User: The target is a STAS/SEC14 domain-containing protein from Fulvivirgaceae, possibly just one domain of it.

Target sequence: MQNYFENDFLFIRYDEKNHLLILEWKLAPASPEFKEGTNMLITAFEHFKTGKLVSDIRQLGAVHPDDQQWISNDWISRAVKAGFSCSAAVLPDDVFTHMSLEGMSSQSSDQLPAKTFDNMDDAIDWIKQF

The starting design is an 83-residue minibinder: SPIDVDELERRVLRIAGSNEKAMKFAIYFFAQRDAYRRLGRKLAAGGSEEERAAYRRARERFLREALEDVEELEEEAEEAAAQ

Predicted starting complex, target first:
């Protein structure tokens, strides 16, 4: 496991064994820190030449509606161009987080394989198939 | 001045049914509230002072920004009702 980027809000690591990126949110961010972290993922996709992302969002909560629009309208196309190809998310046992993610899914087309899990091991096992 | 968190939560619940924008904000707000509650309990049990300080700053900013969002949503809902 190689550390790539860390600040107060998030940690990005590269899993060499499985050739994938791991994003962990340590503290729920405001919009600037959310955008900084998600933009750093784009750099990581290019640097490590992998498009597999496992995100631990148990401490993230949800994404502000304005930032959801930014993800859909700006970030996704840049991420796909950089190599983003599939995503697994590890969620808290929290009804509002699940409702927020359902809202995001209904706004975006199902262009990339994406799935949610309650633990890291299952998320990694799933994403390894791609 | 300190934010009345209980009143803020009641205001969010009141506007949640006004329109789709308000509902999406409410879902976001309560997800973030719950994330801060979970982390706050964890840090009280064993966090470093630097971690607790970062938490307090982030939570205060979240509450301040949420108050501004709620005020805007309330104003929009009042304008729509007046039409």
């Amino acid at each position: 496991m190689q550390n790539y980027f860390e600040n107060d809000f998030l940690f990005i690591r590269y899993d060499e064994k499985n050739h994938l990126l791991i994003l962990e949110w340590k503290l729920a961010p405001a919009s600037p820190e959310f955008k900084e972290g998600t933009n750093m993922l784009i750099t990581a996709f290019e640097h490590f030449k992998t498009g597999k992302l496992v995100s631990d969002i148990r401490q993230l909560g949800a994404v502000h509606p304005d930032d959801q629009q930014w993800i859909s309208n700006d970030w996704i196309s840049r991420a796909v161009k950089a190599g983003f190809s599939c995503s697994a998310a590890v969620l808290p046992d929290d009804v509002f987080t699940h409702m927020s993610l359902e809202g995001m899914s209904s706004q975006s087309s199902d262009q990339l394989p994406a799935k949610t899990f309650d633990n890291m091991d299952d998320a990694i096992d799933w994403i390894k198939q791609f | 001045s300190p934010i009345d968190v209980d009143e803020l939560e009641r205001r969010v619940l009141r506007i949640a049914g006004s329109n789709e924008k308000a509902m999406k904000f409410a879902i976001y707000f309560f997800a973030q509230r719950d994330a801060y509650r979970r982390l706050g309990r964890k840090l009280a049990a064993g966090g470093s002072e630097e971690e607790r300080a970062a938490y307090r700053r982030a939570r205060e900013r979240f509450l301040r920004e949420a108050l501004e969002d709620v005020e805007e949503l309330e104003e929009e809902a009042e304008e729509a009702a007046a039409q």

How does it sit on the target?

Reply: All the structures and binding effects here are computed, not measured. The binder uses its second and third helices. From helix 2, Y28 lies against the target's A62 through P65, Q32 and Y36 hydrogen-bond to the target's backbone, and R38 forms a salt bridge with the target's D94. The binder's I27, F30 and A31 gather around the target's F96. Helix 3 covers the target's F9 and L27 and reaches its E33 and H64.

User: Each trial makes one substitution in the working design, the best binder so far. Take D69→H: keep or toss, binding-wise?

Reply: Toss; predicted binding worsens. In helix 3, D69 hydrogen-bonds to the target's H64, whereas histidine only rests against it. That ring seems better served by a polar bond than by simple contact.

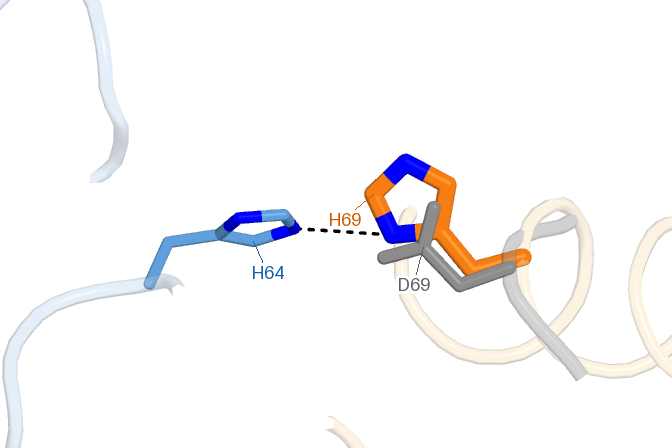
The binder's D69→H beside the target's H64, with the old side chain gray, the new one orange and target residues blue. Each close-up shows one of several predicted models, with close polar atoms joined by dashes; the text counts only contacts that most of the models share.

User: If the working design acquires A58→G, which way does binding move?

Reply: Probably nowhere; the prediction stays flat, so alanine remains. Its methyl group on helix 3 sits against the target's F9 and L27, which glycine hardly reaches. Small shifts elsewhere may compensate, including the binder's Y36 meeting the target's L27.

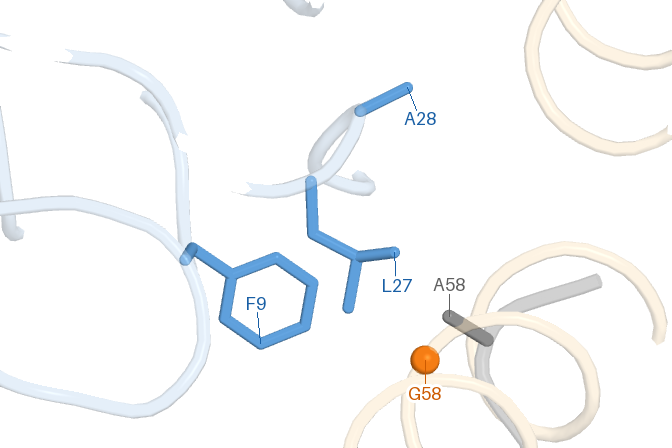
A58→G with the target's F9, L27 and A28.

User: Is A31→E a favourable change for binding?

Reply: Neutral in the prediction, and it is not adopted. In helix 2, A31 touches the target's A62 and F96, while glutamate only grazes A62. The binder's I27 also lets go of the target's F96, M99 and S100. Either this greasy patch contributes little, or gains elsewhere offset the loss, such as a new bond from the binder's Q32 to the target's P29 backbone.

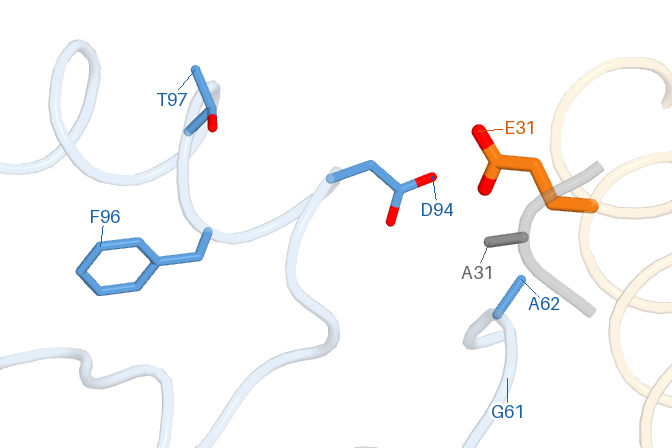
A31→E with the target's G61, A62, D94, F96 and T97.

User: Is the effect of Q32→A on affinity positive, negative or null?

Reply: Strongly negative, as computed, so glutamine stays. From helix 2, its amide hydrogen-bonds to the backbone of the target's A62. Alanine has no polar tip and only brushes the target's G61 and A62, which suggests that the lost bond is an important anchor.

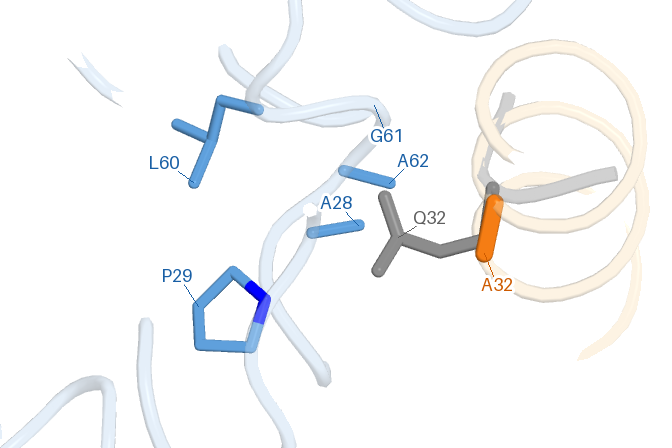
Q32→A with the target's A28, P29, L60, G61 and A62.

User: Evaluate Y28→S: better binder, worse binder or equivalent?

Reply: A far worse binder by prediction, and it is dropped. The tyrosine on helix 2 spreads across the target's A62, V63, H64 and P65. With serine, the modelled binder has no reliable placement, so its contacts cannot be read. Losing the broad ring is the likely cause.

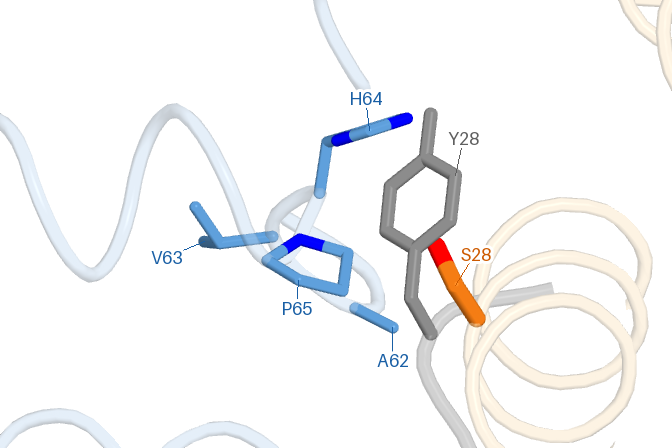
Y28→S with the target's A62, V63, H64 and P65.

User: Imagine a binder that differs from the working design only by A35→Q. How does its affinity compare?

Reply: Predicted affinity is higher, and Q35 enters the working design. Alanine at this helix 2 position scarcely reaches the target's loop from Q59 to G61. Glutamine spans the gap, bonding to the backbone of the target's Q59 and lying against its G61. That appears to outweigh the contacts that the binder's I27 and F30 lose with the target's F96.

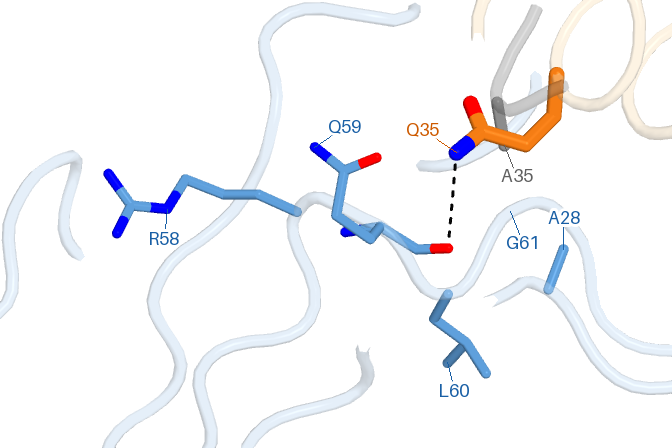
A35→Q with the target's A28, R58, Q59, L60 and G61.

User: Q32→Y: keep or toss?

Reply: Toss; modelled binding falls sharply. In the working design, Q32 bridges two target loops, bonding to the backbones of P29 and A62 and touching G61. Tyrosine bonds to the target's A28 and P29 but abandons the A62 side, and the binder's R61 loses contact with the target's A30 and P32. Alanine and tyrosine both forfeit the A62 bond, so glutamine's length and amide seem to be what fits.

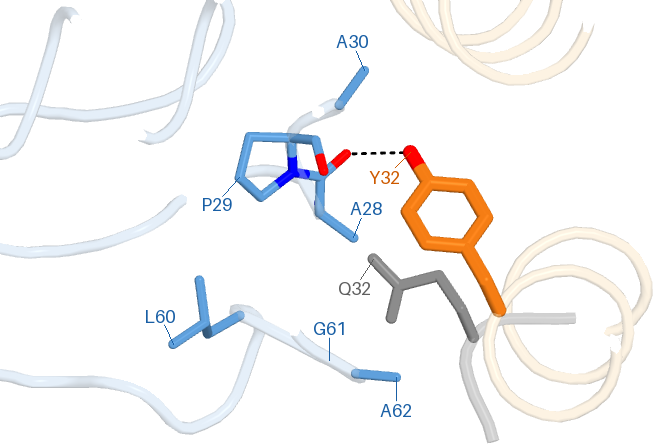
Q32→Y with the target's A28, P29, A30, L60, G61 and A62.

User: Suppose the working design gains A54→I. Where does binding go?

Reply: Downward, in the prediction, so A54 stays. Both side chains touch the target's D8 from helix 3, but with isoleucine the binder's A58 loses contact with the target's L27. The branched bulk may nudge the helix away, and a greasy group offers little to an aspartate.

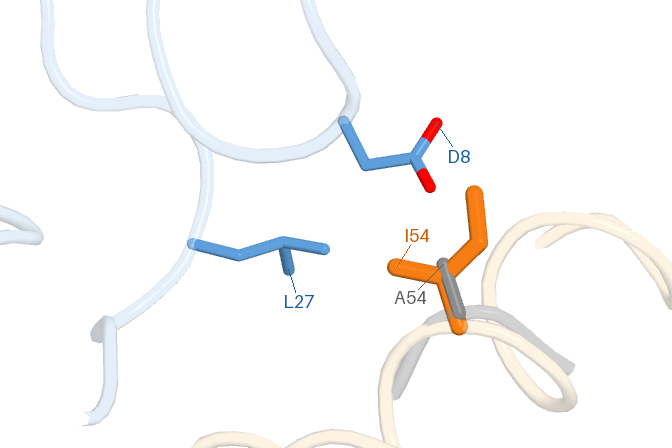
A54→I with the target's D8 and L27.

User: Does R61→M favour binding?

Reply: It is predicted to neither help nor harm, and arginine is retained. On helix 3, R61 lies along the target's A30, P32 and E33, forming a salt bridge with E33. Methionine keeps only uncharged contact with E33. The bridge seems dispensable, though a new bond from the binder's E65 to the target's S31 may mask a cost.

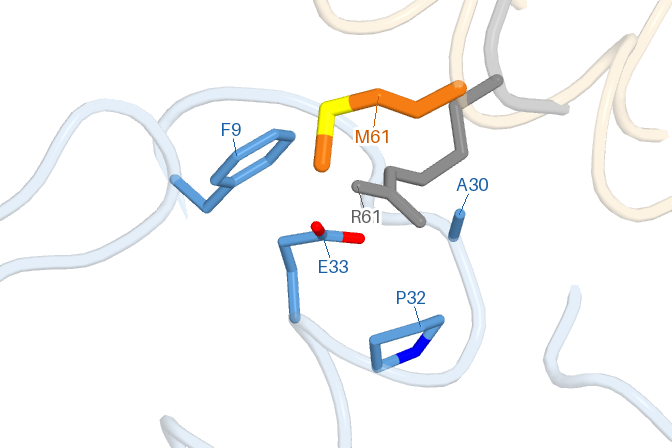
R61→M with the target's F9, A30, P32 and E33.

User: What about E65→H: a positive, negative or null effect?

Reply: Null, as computed, so E65 remains. This helix 3 glutamate only skims the target's A30 through P32 and H64. Histidine settles against the target's A30 and P32, but the binder's A31, A54 and R61 each lose some contact. The gains and losses may simply cancel.

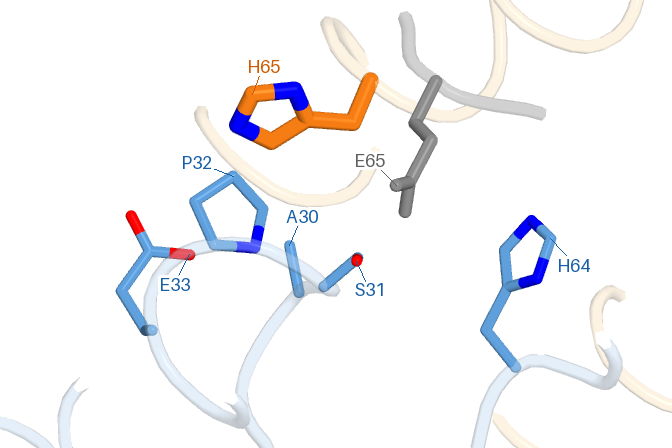
E65→H with the target's A30, S31, P32, E33 and H64.

User: Does L39→Q make a better, worse or equivalent binder?

Reply: A better one, by prediction, and the working design now carries Q39 alongside Q35. Leucine on helix 2 rests against the target's L27. Glutamine preserves that contact and adds hydrogen bonds to the backbones of the target's A28 and Q59, while the binder's Y55 also meets L27. The amide probably helps by tying both loops to the helix, which leucine cannot do.

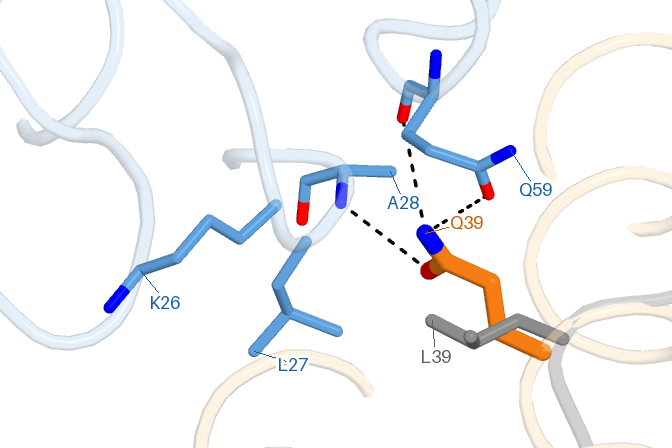
L39→Q with the target's K26, L27, A28 and Q59.

User: Picture the working design with only R38→Q changed. How does affinity compare?

Reply: Expected affinity is comparable, and R38 is kept. From helix 2, arginine forms a salt bridge with the target's D94, while glutamine finds no lasting partner. Charge pairs open to water often add little, which may be the case here.

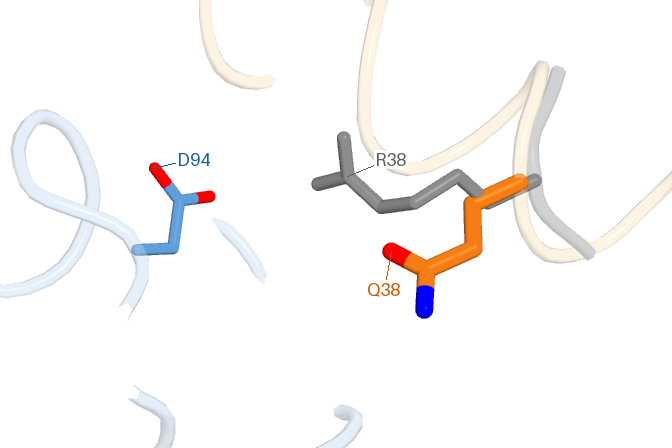
R38→Q with the target's D94.

User: Keep or toss Y28→T?

Reply: Toss; computed binding is much worse. Of the target stretch that tyrosine covers, A62 through P65, threonine holds only P65. The binder's Y36 picks up bonds to the target's P29 and A30 backbone, while its R38, A58 and R61 lose contacts. This rearrangement suggests that the ring helps seat the whole binder.

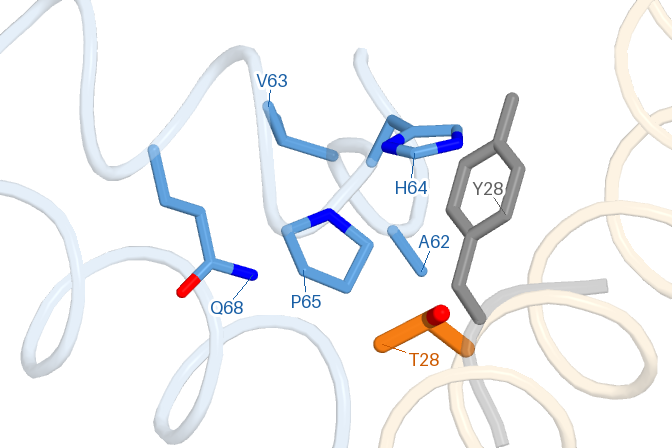
Y28→T with the target's A62, V63, H64, P65 and Q68.

User: If the working design takes on Q35→G, which direction does binding move?

Reply: Downward, according to the prediction, so Q35 stays. Glycine gives up the bond to the target's Q59 backbone and the contact with its G61, and the binder's Q39 loses its own bond to Q59. The two glutamines may support each other, and glycine can also loosen a helix. Like alanine, it appears too short for this gap.

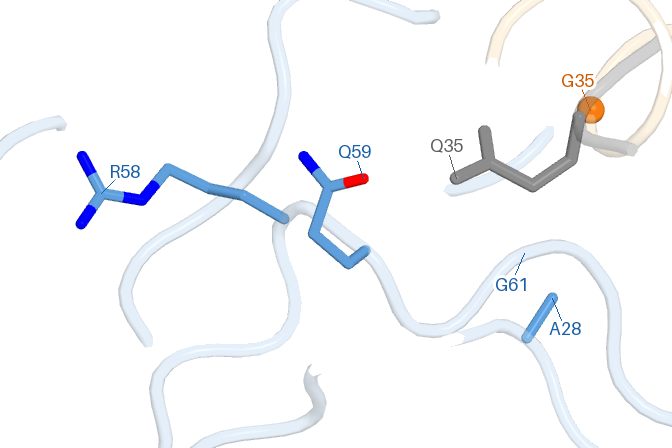
Q35→G with the target's A28, R58, Q59 and G61.

User: Is R61→K favourable?

Reply: Neutral in the prediction, leaving the working design unchanged. Lysine reproduces arginine's contacts with the target's A30, P32 and E33, including the salt bridge. Since methionine is also tolerated, the position seems to accept long, flexible side chains with or without charge.

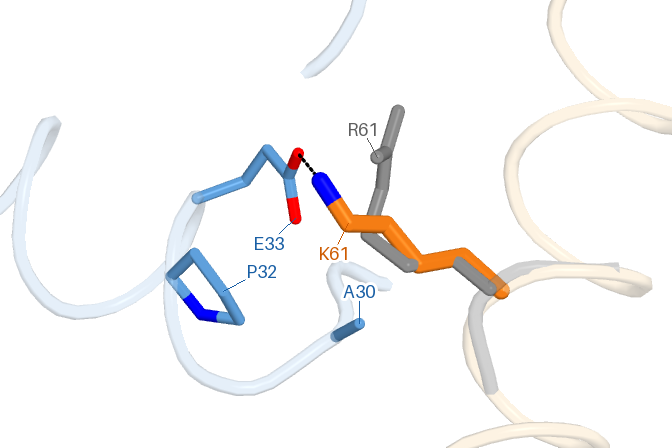
R61→K with the target's A30, P32 and E33.

User: Is Y28→Q positive, negative or null for affinity?

Reply: Strongly negative in the prediction, so tyrosine stays. Where the ring lies against the target's A62 through P65, glutamine makes only glancing contact. The binder's Q32 also loses its bond to the target's P29, and the binder's A58 leaves the target's L27. Serine, threonine and glutamine all lack a broad, flat face, which is probably what this surface needs.

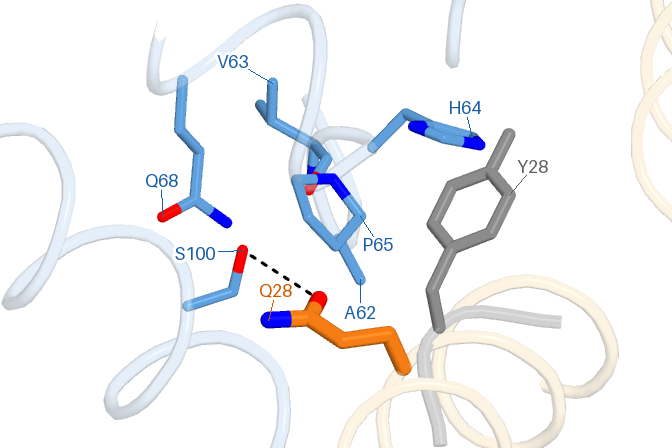
Y28→Q with the target's A62, V63, H64, P65, Q68 and S100.

User: Which design comes out best overall, and what does this target want from a binder?

Reply: The best carries A35→Q and L39→Q, and is predicted to bind better than the start, with a confidently modelled interface.

Final sequence: SPIDVDELERRVLRIAGSNEKAMKFAIYFFAQRDQYRRQGRKLAAGGSEEERAAYRRARERFLREALEDVEELEEEAEEAAAQ

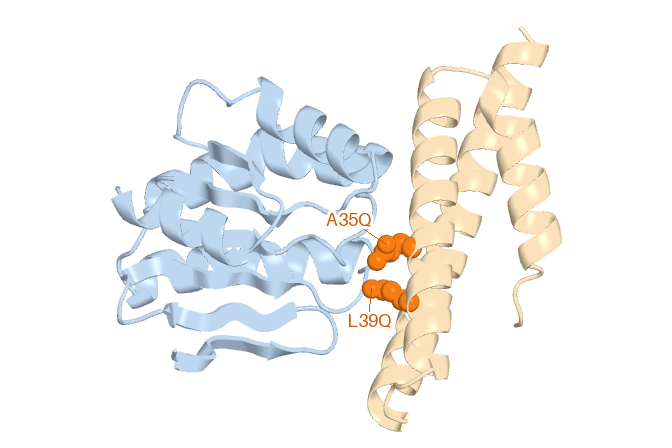
The whole final complex, with the target pale blue, the binder pale orange and the side chains that differ from the start as orange spheres.

The predictions favor a helix 2 that reaches the backbone of two target loops, L27 to A30 and Q59 to H64. The binder's Y28 and Q32 appear to carry the most weight, the first laying an aromatic ring across the target's A62 through P65, the second bridging the target's P29 and A62. Glutamines at binder positions 35 and 39 extend that hydrogen bonding to the target's Q59 and A28. On helix 3, the predictions prefer a small alanine at 54 and an aspartate at 69 that bonds to the target's H64.

Binder positions 31, 38, 58, 61 and 65 tolerate the substitutions tried, and neither the salt bridge to the target's D94 nor that to its E33 looks essential alone. The changes to avoid, by these predictions, are smaller polar residues at binder position 28, alanine or tyrosine at 32, a side chain too short to reach at 35, branched bulk at 54 and histidine at 69.